The target was an ABM domain-containing protein from an unclassified Mycolicibacterium.

Target sequence: MNMVTVLAHLRANRGEGEAVEQILTEIVSAARAFDGCIDVRVVRELDDSDQLVIIEKWRDRADFEKFAAVGAEHGPAAKLVKHLQKEPAIRFFEDANI

Starting minibinder sequence: SSGLTKDEKSAAAAGLYGELLSLFKNASKEEQEAFLRENAEAIFEALETLEDKAANEPISEGQKEALEFYRKVVPYLEEVLAQ

Predicted starting complex, target first:
Amino acid sequence: MNMVTVLAHLRANRGEGEAVEQILTEIVSAARAFDGCIDVRVVRELDDSDQLVIIEKWRDRADFEKFAAVGAEHGPAAKLVKHLQKEPAIRFFEDANI
Amino acid sequence: SSGLTKDEKSAAAAGLYGELLSLFKNASKEEQEAFLRENAEAIFEALETLEDKAANEPISEGQKEALEFYRKVVPYLEEVLAQ
């Protein structure tokens, strides 16, 4: 009932935004197939192609955290970190209903 | 083939889906076939898990995409194993 919106801000290494997007294609497909995932979209900052935001909707925070834990053990997530200046900034929101 | 719960199997199927998408996009045919042989049991289990889920409960659009993907991969895997 209380859906959670997740915003993950990714700061790619200079000139590596496209590489991050390529890896995100795989991660996003896996996320969309995970229980509790309602929606995942990736947006690119208009004036800075090395700044990306993953906009996610999950049934609850626990489902997202389960997915994140699985991803840390497998596959594309390990590749992603090599292209980032810092760890993703991840924040959790509930709908304000306005 | 494992002692995994239903939820753990579903999570594994989703993670493997991402790995396979990367494999088919980035790896040579030889590397693809080697991975399929090495992970055949997990791939068969992933298809079985998603088929069972689809038969017993609503599944998301993303899960439908993964199911369709596994339905294409498994026959190919079977051909690879038959060589």

All structures and effects described here were computed by a prediction model, not measured, and may not reflect real binding.

The first design, Q63E, was predicted to bind much less strongly than the starting sequence, the initial baseline. Gln63, in the binder's third helix, had rested against target Ala33 and hydrogen-bonded to its backbone and to target Asp35. With glutamate, no reliable bound arrangement emerged, possibly because its negative charge repelled Asp35.

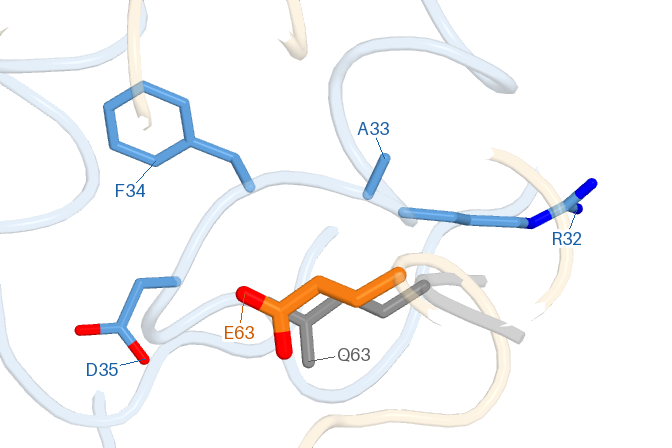
Q63E is shown with the old side chain in gray, the new one in orange and target Arg32, Ala33, Phe34 and Asp35 in blue. Each close-up shows one of several predicted models, with close polar atoms joined by dashes; only those that persist from model to model count as bonds in the text.

For Q63M, predicted affinity was essentially unchanged, and the baseline stood. Methionine kept the contact with target Ala33 but lost both hydrogen bonds, while binder Lys25 gained one to the backbone of target Gln22. An uncharged side chain of similar length therefore appeared acceptable even without glutamine's polar contacts.

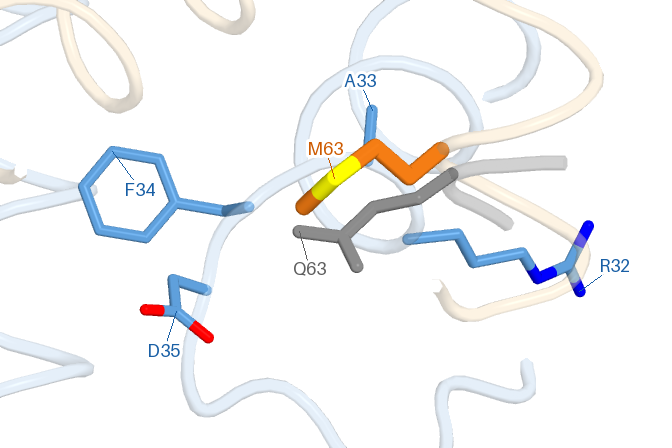
Q63M is shown beside target Arg32, Ala33, Phe34 and Asp35.

With Y70F in place, the binder was predicted to outperform the baseline, and the swap was carried forward. Neither tyrosine nor phenylalanine at this third-helix position made steady contact with the target, so the contacts did not explain the gain. Removing the hydroxyl may have suited the binder's own packing.

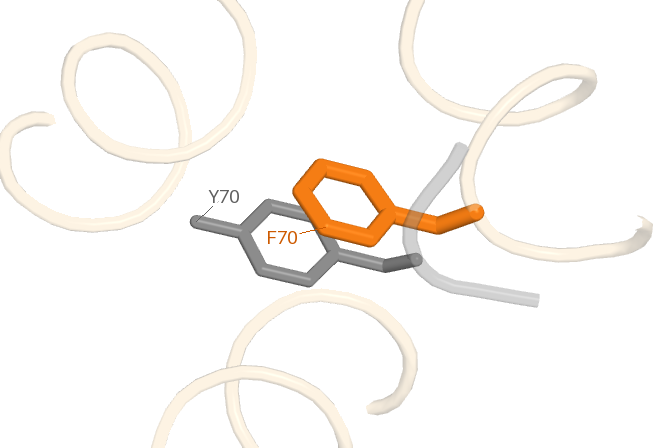
Y70F is shown with no target residue close enough to draw.

G15W improved modelled target engagement and joined Y70F in the baseline. Gly15, in the binder's first helix, had only grazed target Ala30. Tryptophan lay against target Ile27, Ala30, Phe34, Phe67, Val70, Gly71, Gly75 and Pro76, and hydrogen-bonded to the Phe67 backbone. Its large ring probably filled a mostly nonpolar pocket that glycine had left empty, while the indole NH offered a hydrogen-bond donor.

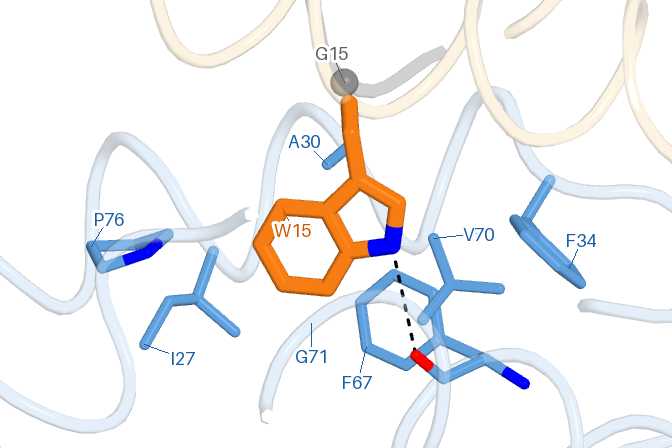
G15W is shown among target Ile27, Ala30, Phe34, Phe67, Val70, Gly71 and Pro76.

The Y17Q design was expected to bind far more weakly than the baseline and was dropped. Tyr17, in the first helix, had covered target Ser29 and Ala33, whereas glutamine only brushed Ala33. Among other shifts, binder Ser10 lost its hydrogen bond to target Asp35, and binder Trp15 traded target Phe34 for His74. A flexible polar side chain was apparently a poor substitute for a broad ring over these small residues.

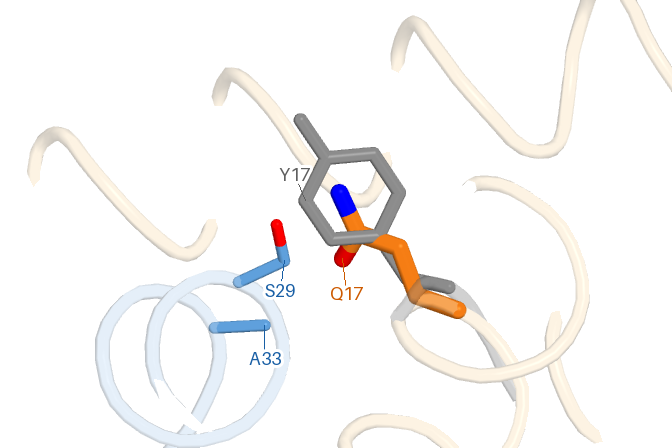
Y17Q is shown beside target Ser29 and Ala33.

Predicted affinity fell with S10L, which was not kept. Leucine at this first-helix position gave up serine's hydrogen bond to target Asp35 and made only marginal contact with that residue. Binder Trp15 and Glu19 gained contacts with target His74, and Trp15 lost target Gly75. A bulky nonpolar group was probably ill suited to the space beside the acidic loop residue.

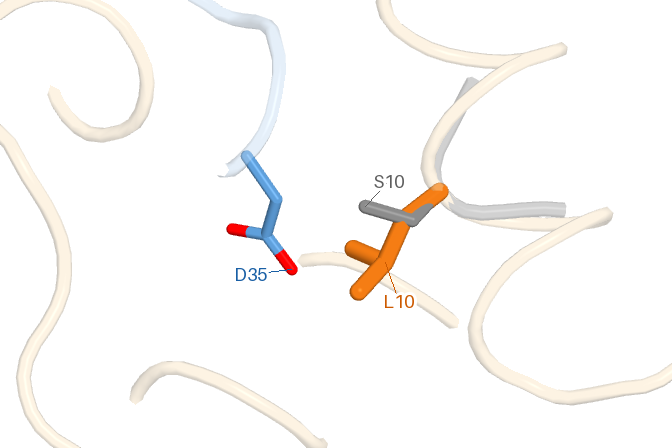
S10L is shown beside target Asp35.

Carrying S10G, the binder surpassed the baseline in the prediction, and this design became the new baseline. Glycine also gave up the Asp35 hydrogen bond and only skimmed target Phe34. However, binder Glu8, Ala14 and Trp15 gained contacts with target Val70, Ala30 and His74, respectively, and binder Asp7 no longer sat near the like-charged Asp35. Trp15 lost Phe34, and binder Gln63 lost its hydrogen bond to the target Ala33 backbone. Removing the side chain may have let the first helix settle more favorably, suggesting that small size mattered more here than the hydrogen bond.

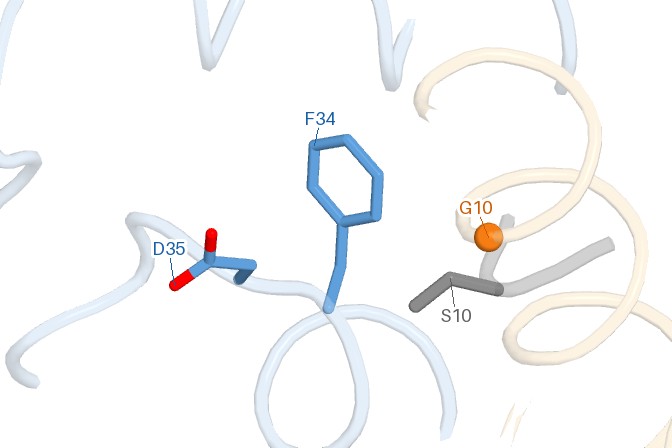
S10G is shown beside target Phe34 and Asp35.

The computed effect of G3N on engagement was negligible, and the swap was not adopted. Position 3 lay in the loop at the binder's N-terminus, where neither glycine nor asparagine had lasting contact with the target.

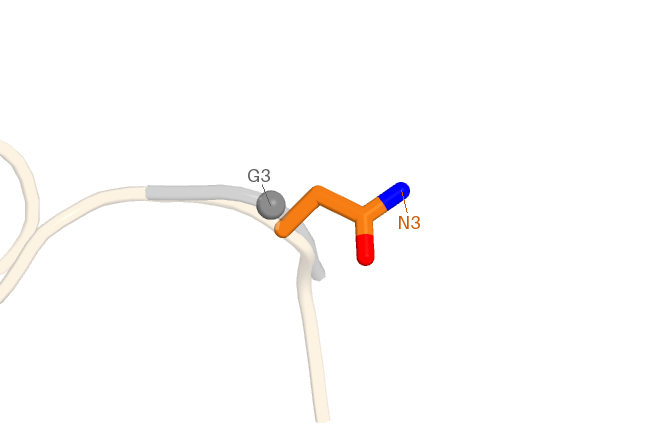
G3N is shown with no target residue within drawing range.

The A14V design was predicted to bind much less strongly and was discarded. Ala14, in the first helix, had nestled against target Ala30, Ala33 and Phe34. Valine kept these neighbors and also reached target Phe67, so the contacts alone did not explain the loss. Its branched side chain may have crowded a site sized for a methyl group, and valine is also less favorable than alanine in helices.

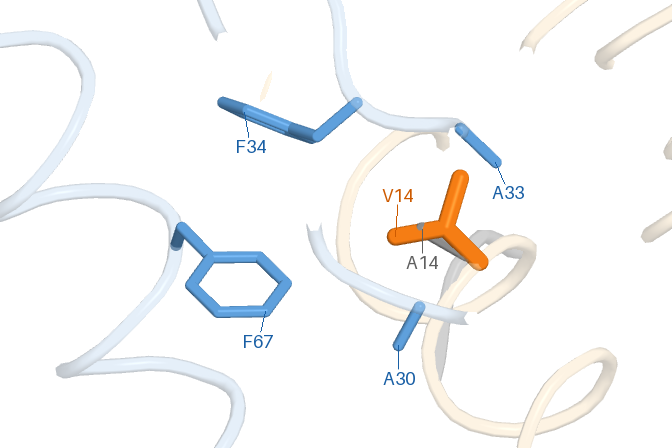
A14V is shown among target Ala30, Ala33, Phe34 and Phe67.

Expected affinity stayed flat with A34K, leaving the baseline in place. This position in the binder's second helix formed no persistent target contact as either alanine or lysine, so the added charge had no evident partner across the interface.

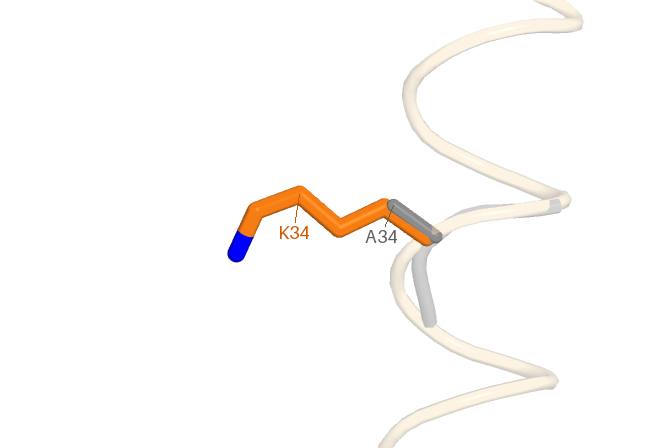
A34K is shown with no target residue near enough to appear.

With D7T, the binder roughly matched the baseline in the model, and the swap was not retained. By this stage Asp7, in the first helix, lay against target Lys66 and formed a salt bridge with it. Threonine lost the salt bridge but still touched Lys66 and added target Phe34. The extra nonpolar contact may have offset the lost charge pair.

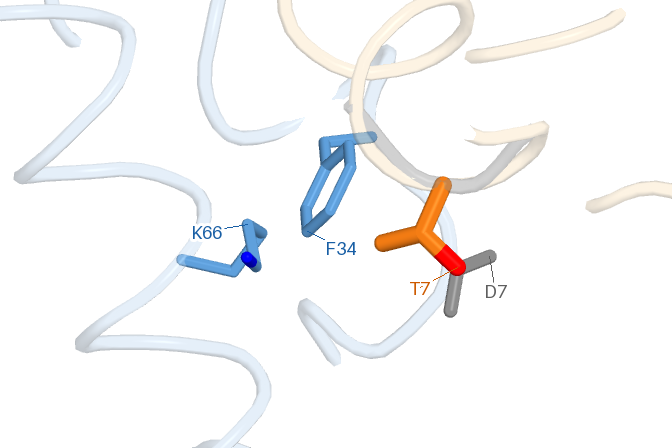
D7T is shown beside target Phe34 and Lys66.

Y17H sharply reduced predicted engagement and was set aside. Histidine made only glancing contact with target Ser29 and Ala33, the surface that tyrosine had covered. Among wider rearrangements, binder Glu8 and Ala14 lost target Val70 and Ala30, and binder Asp7 again approached target Asp35. Together with Y17Q, this suggested that the position needed tyrosine's larger, less polar ring, and that aromaticity alone was insufficient.

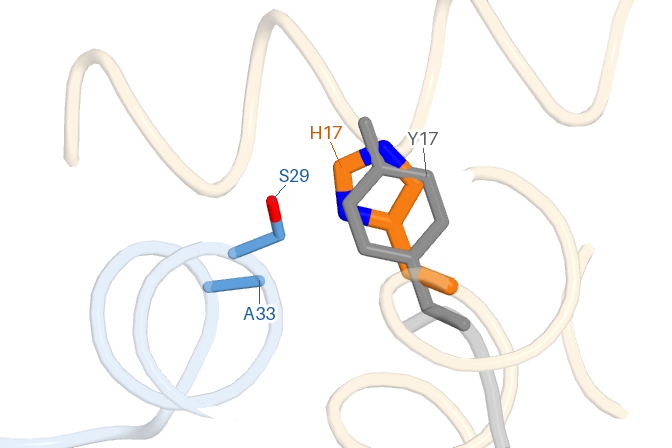
Y17H is shown beside target Ser29 and Ala33.

The E19I design was expected to bind less strongly, so glutamate stayed. Both side chains at this first-helix position only grazed target Glu26 and His74, and binder Ser22 actually gained a hydrogen bond to Glu26. The contacts did not account for the decline, although isoleucine may have been a poor fit for a polar edge of the interface.

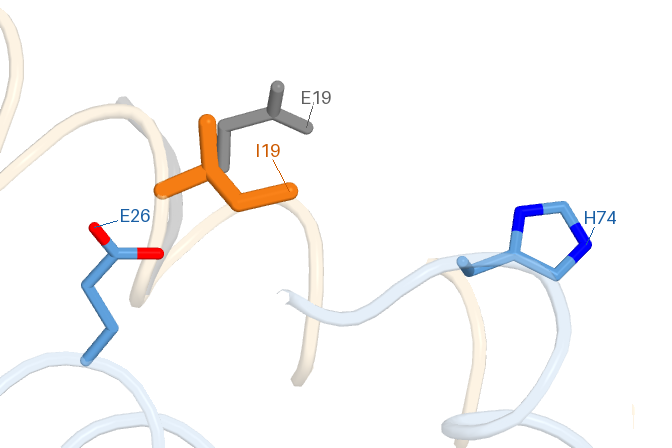
E19I is shown beside target Glu26 and His74.

Modelled affinity dropped steeply with G10V, and glycine was retained. Where glycine had skimmed target Phe34, valine lightly touched target Ala33 and Asp35. Binder Glu8 and Ala11 lost target Val70, binder Ala14 lost target Ala30, and binder Asp7 returned to the vicinity of Asp35, although binder Ser22 gained a hydrogen bond to target Glu26. As with leucine, added bulk seemed unwelcome, here probably displacing the first helix.

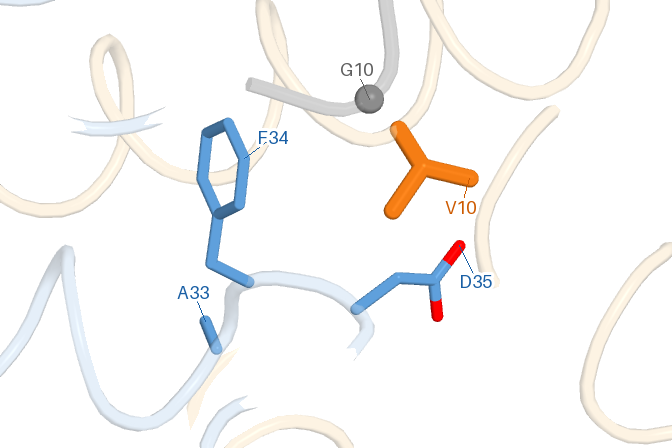
G10V is shown beside target Ala33, Phe34 and Asp35.

With Q63K in place, the binder was predicted to fall far short of the baseline, and the swap was rejected. Gln63 had been resting against target Ala33 and Asp35. Lysine formed a salt bridge with Asp35 and a hydrogen bond to the Ala33 backbone. Among changes elsewhere, however, binder Glu8, Ala14 and Trp15 lost target Val70, Ala30 and Gly75, respectively, and binder Asp7 moved near Asp35. The local charge pair may have come at the expense of the first helix's fit.

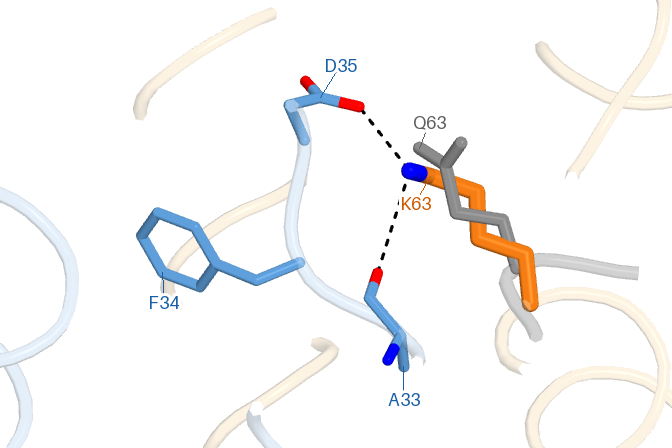
Q63K is shown beside target Ala33, Phe34 and Asp35.

E8Y left predicted engagement comparable to the baseline and was not carried forward. Tyrosine at this first-helix position preserved glutamate's contact with target Val70 and added a hydrogen bond to target His74. That bond brought no evident benefit, perhaps because an exposed polar contact competes with water.

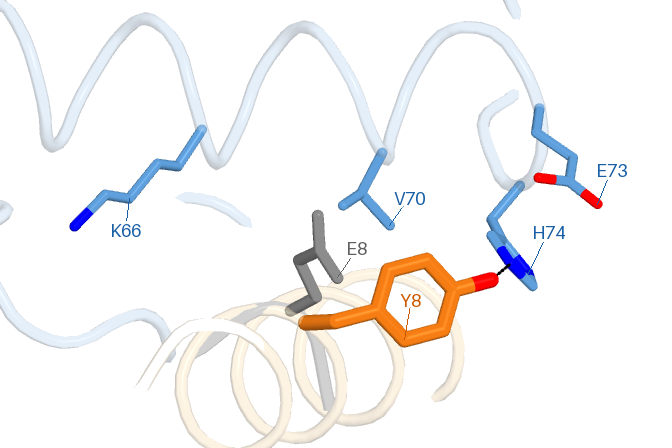
E8Y is shown beside target Lys66, Val70, Glu73 and His74.

The best design overall was S10G/G15W/Y70F, which had a confidently modelled interface and was predicted to bind far more strongly than the starting sequence.

Final sequence: SSGLTKDEKGAAAAWLYGELLSLFKNASKEEQEAFLRENAEAIFEALETLEDKAANEPISEGQKEALEFFRKVVPYLEEVLAQ

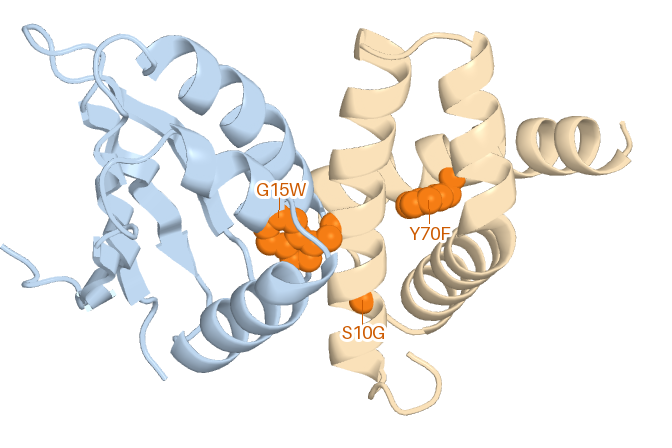
The final complex is shown with the target in pale blue, the binder in pale orange and the side chains that differ from the start as orange spheres.

Taken together, the predictions favored a binder whose first helix carried most of the interface. Tryptophan at position 15 filled the pocket lined by target Ile27, Ala30, Phe67, Val70 and Pro76, and tyrosine at 17 covered target Ser29 and Ala33. Small residues suited the positions facing target Phe34, namely glycine at 10 and alanine at 14, with Ala11 also contacting that ring. In the third helix, the predictions favored an uncharged glutamine or methionine at 63, against target Ala33, and phenylalanine over tyrosine at 70, away from the target. Binder positions 3, 7, 8 and 34 tolerated the swaps tried.

The predictions disfavored bulk at binder positions 10 and 14, smaller polar residues at 17, isoleucine at 19 and either charge at 63. An added salt bridge or hydrogen bond did not by itself raise predicted affinity, and the close fit of the first helix appeared to matter more.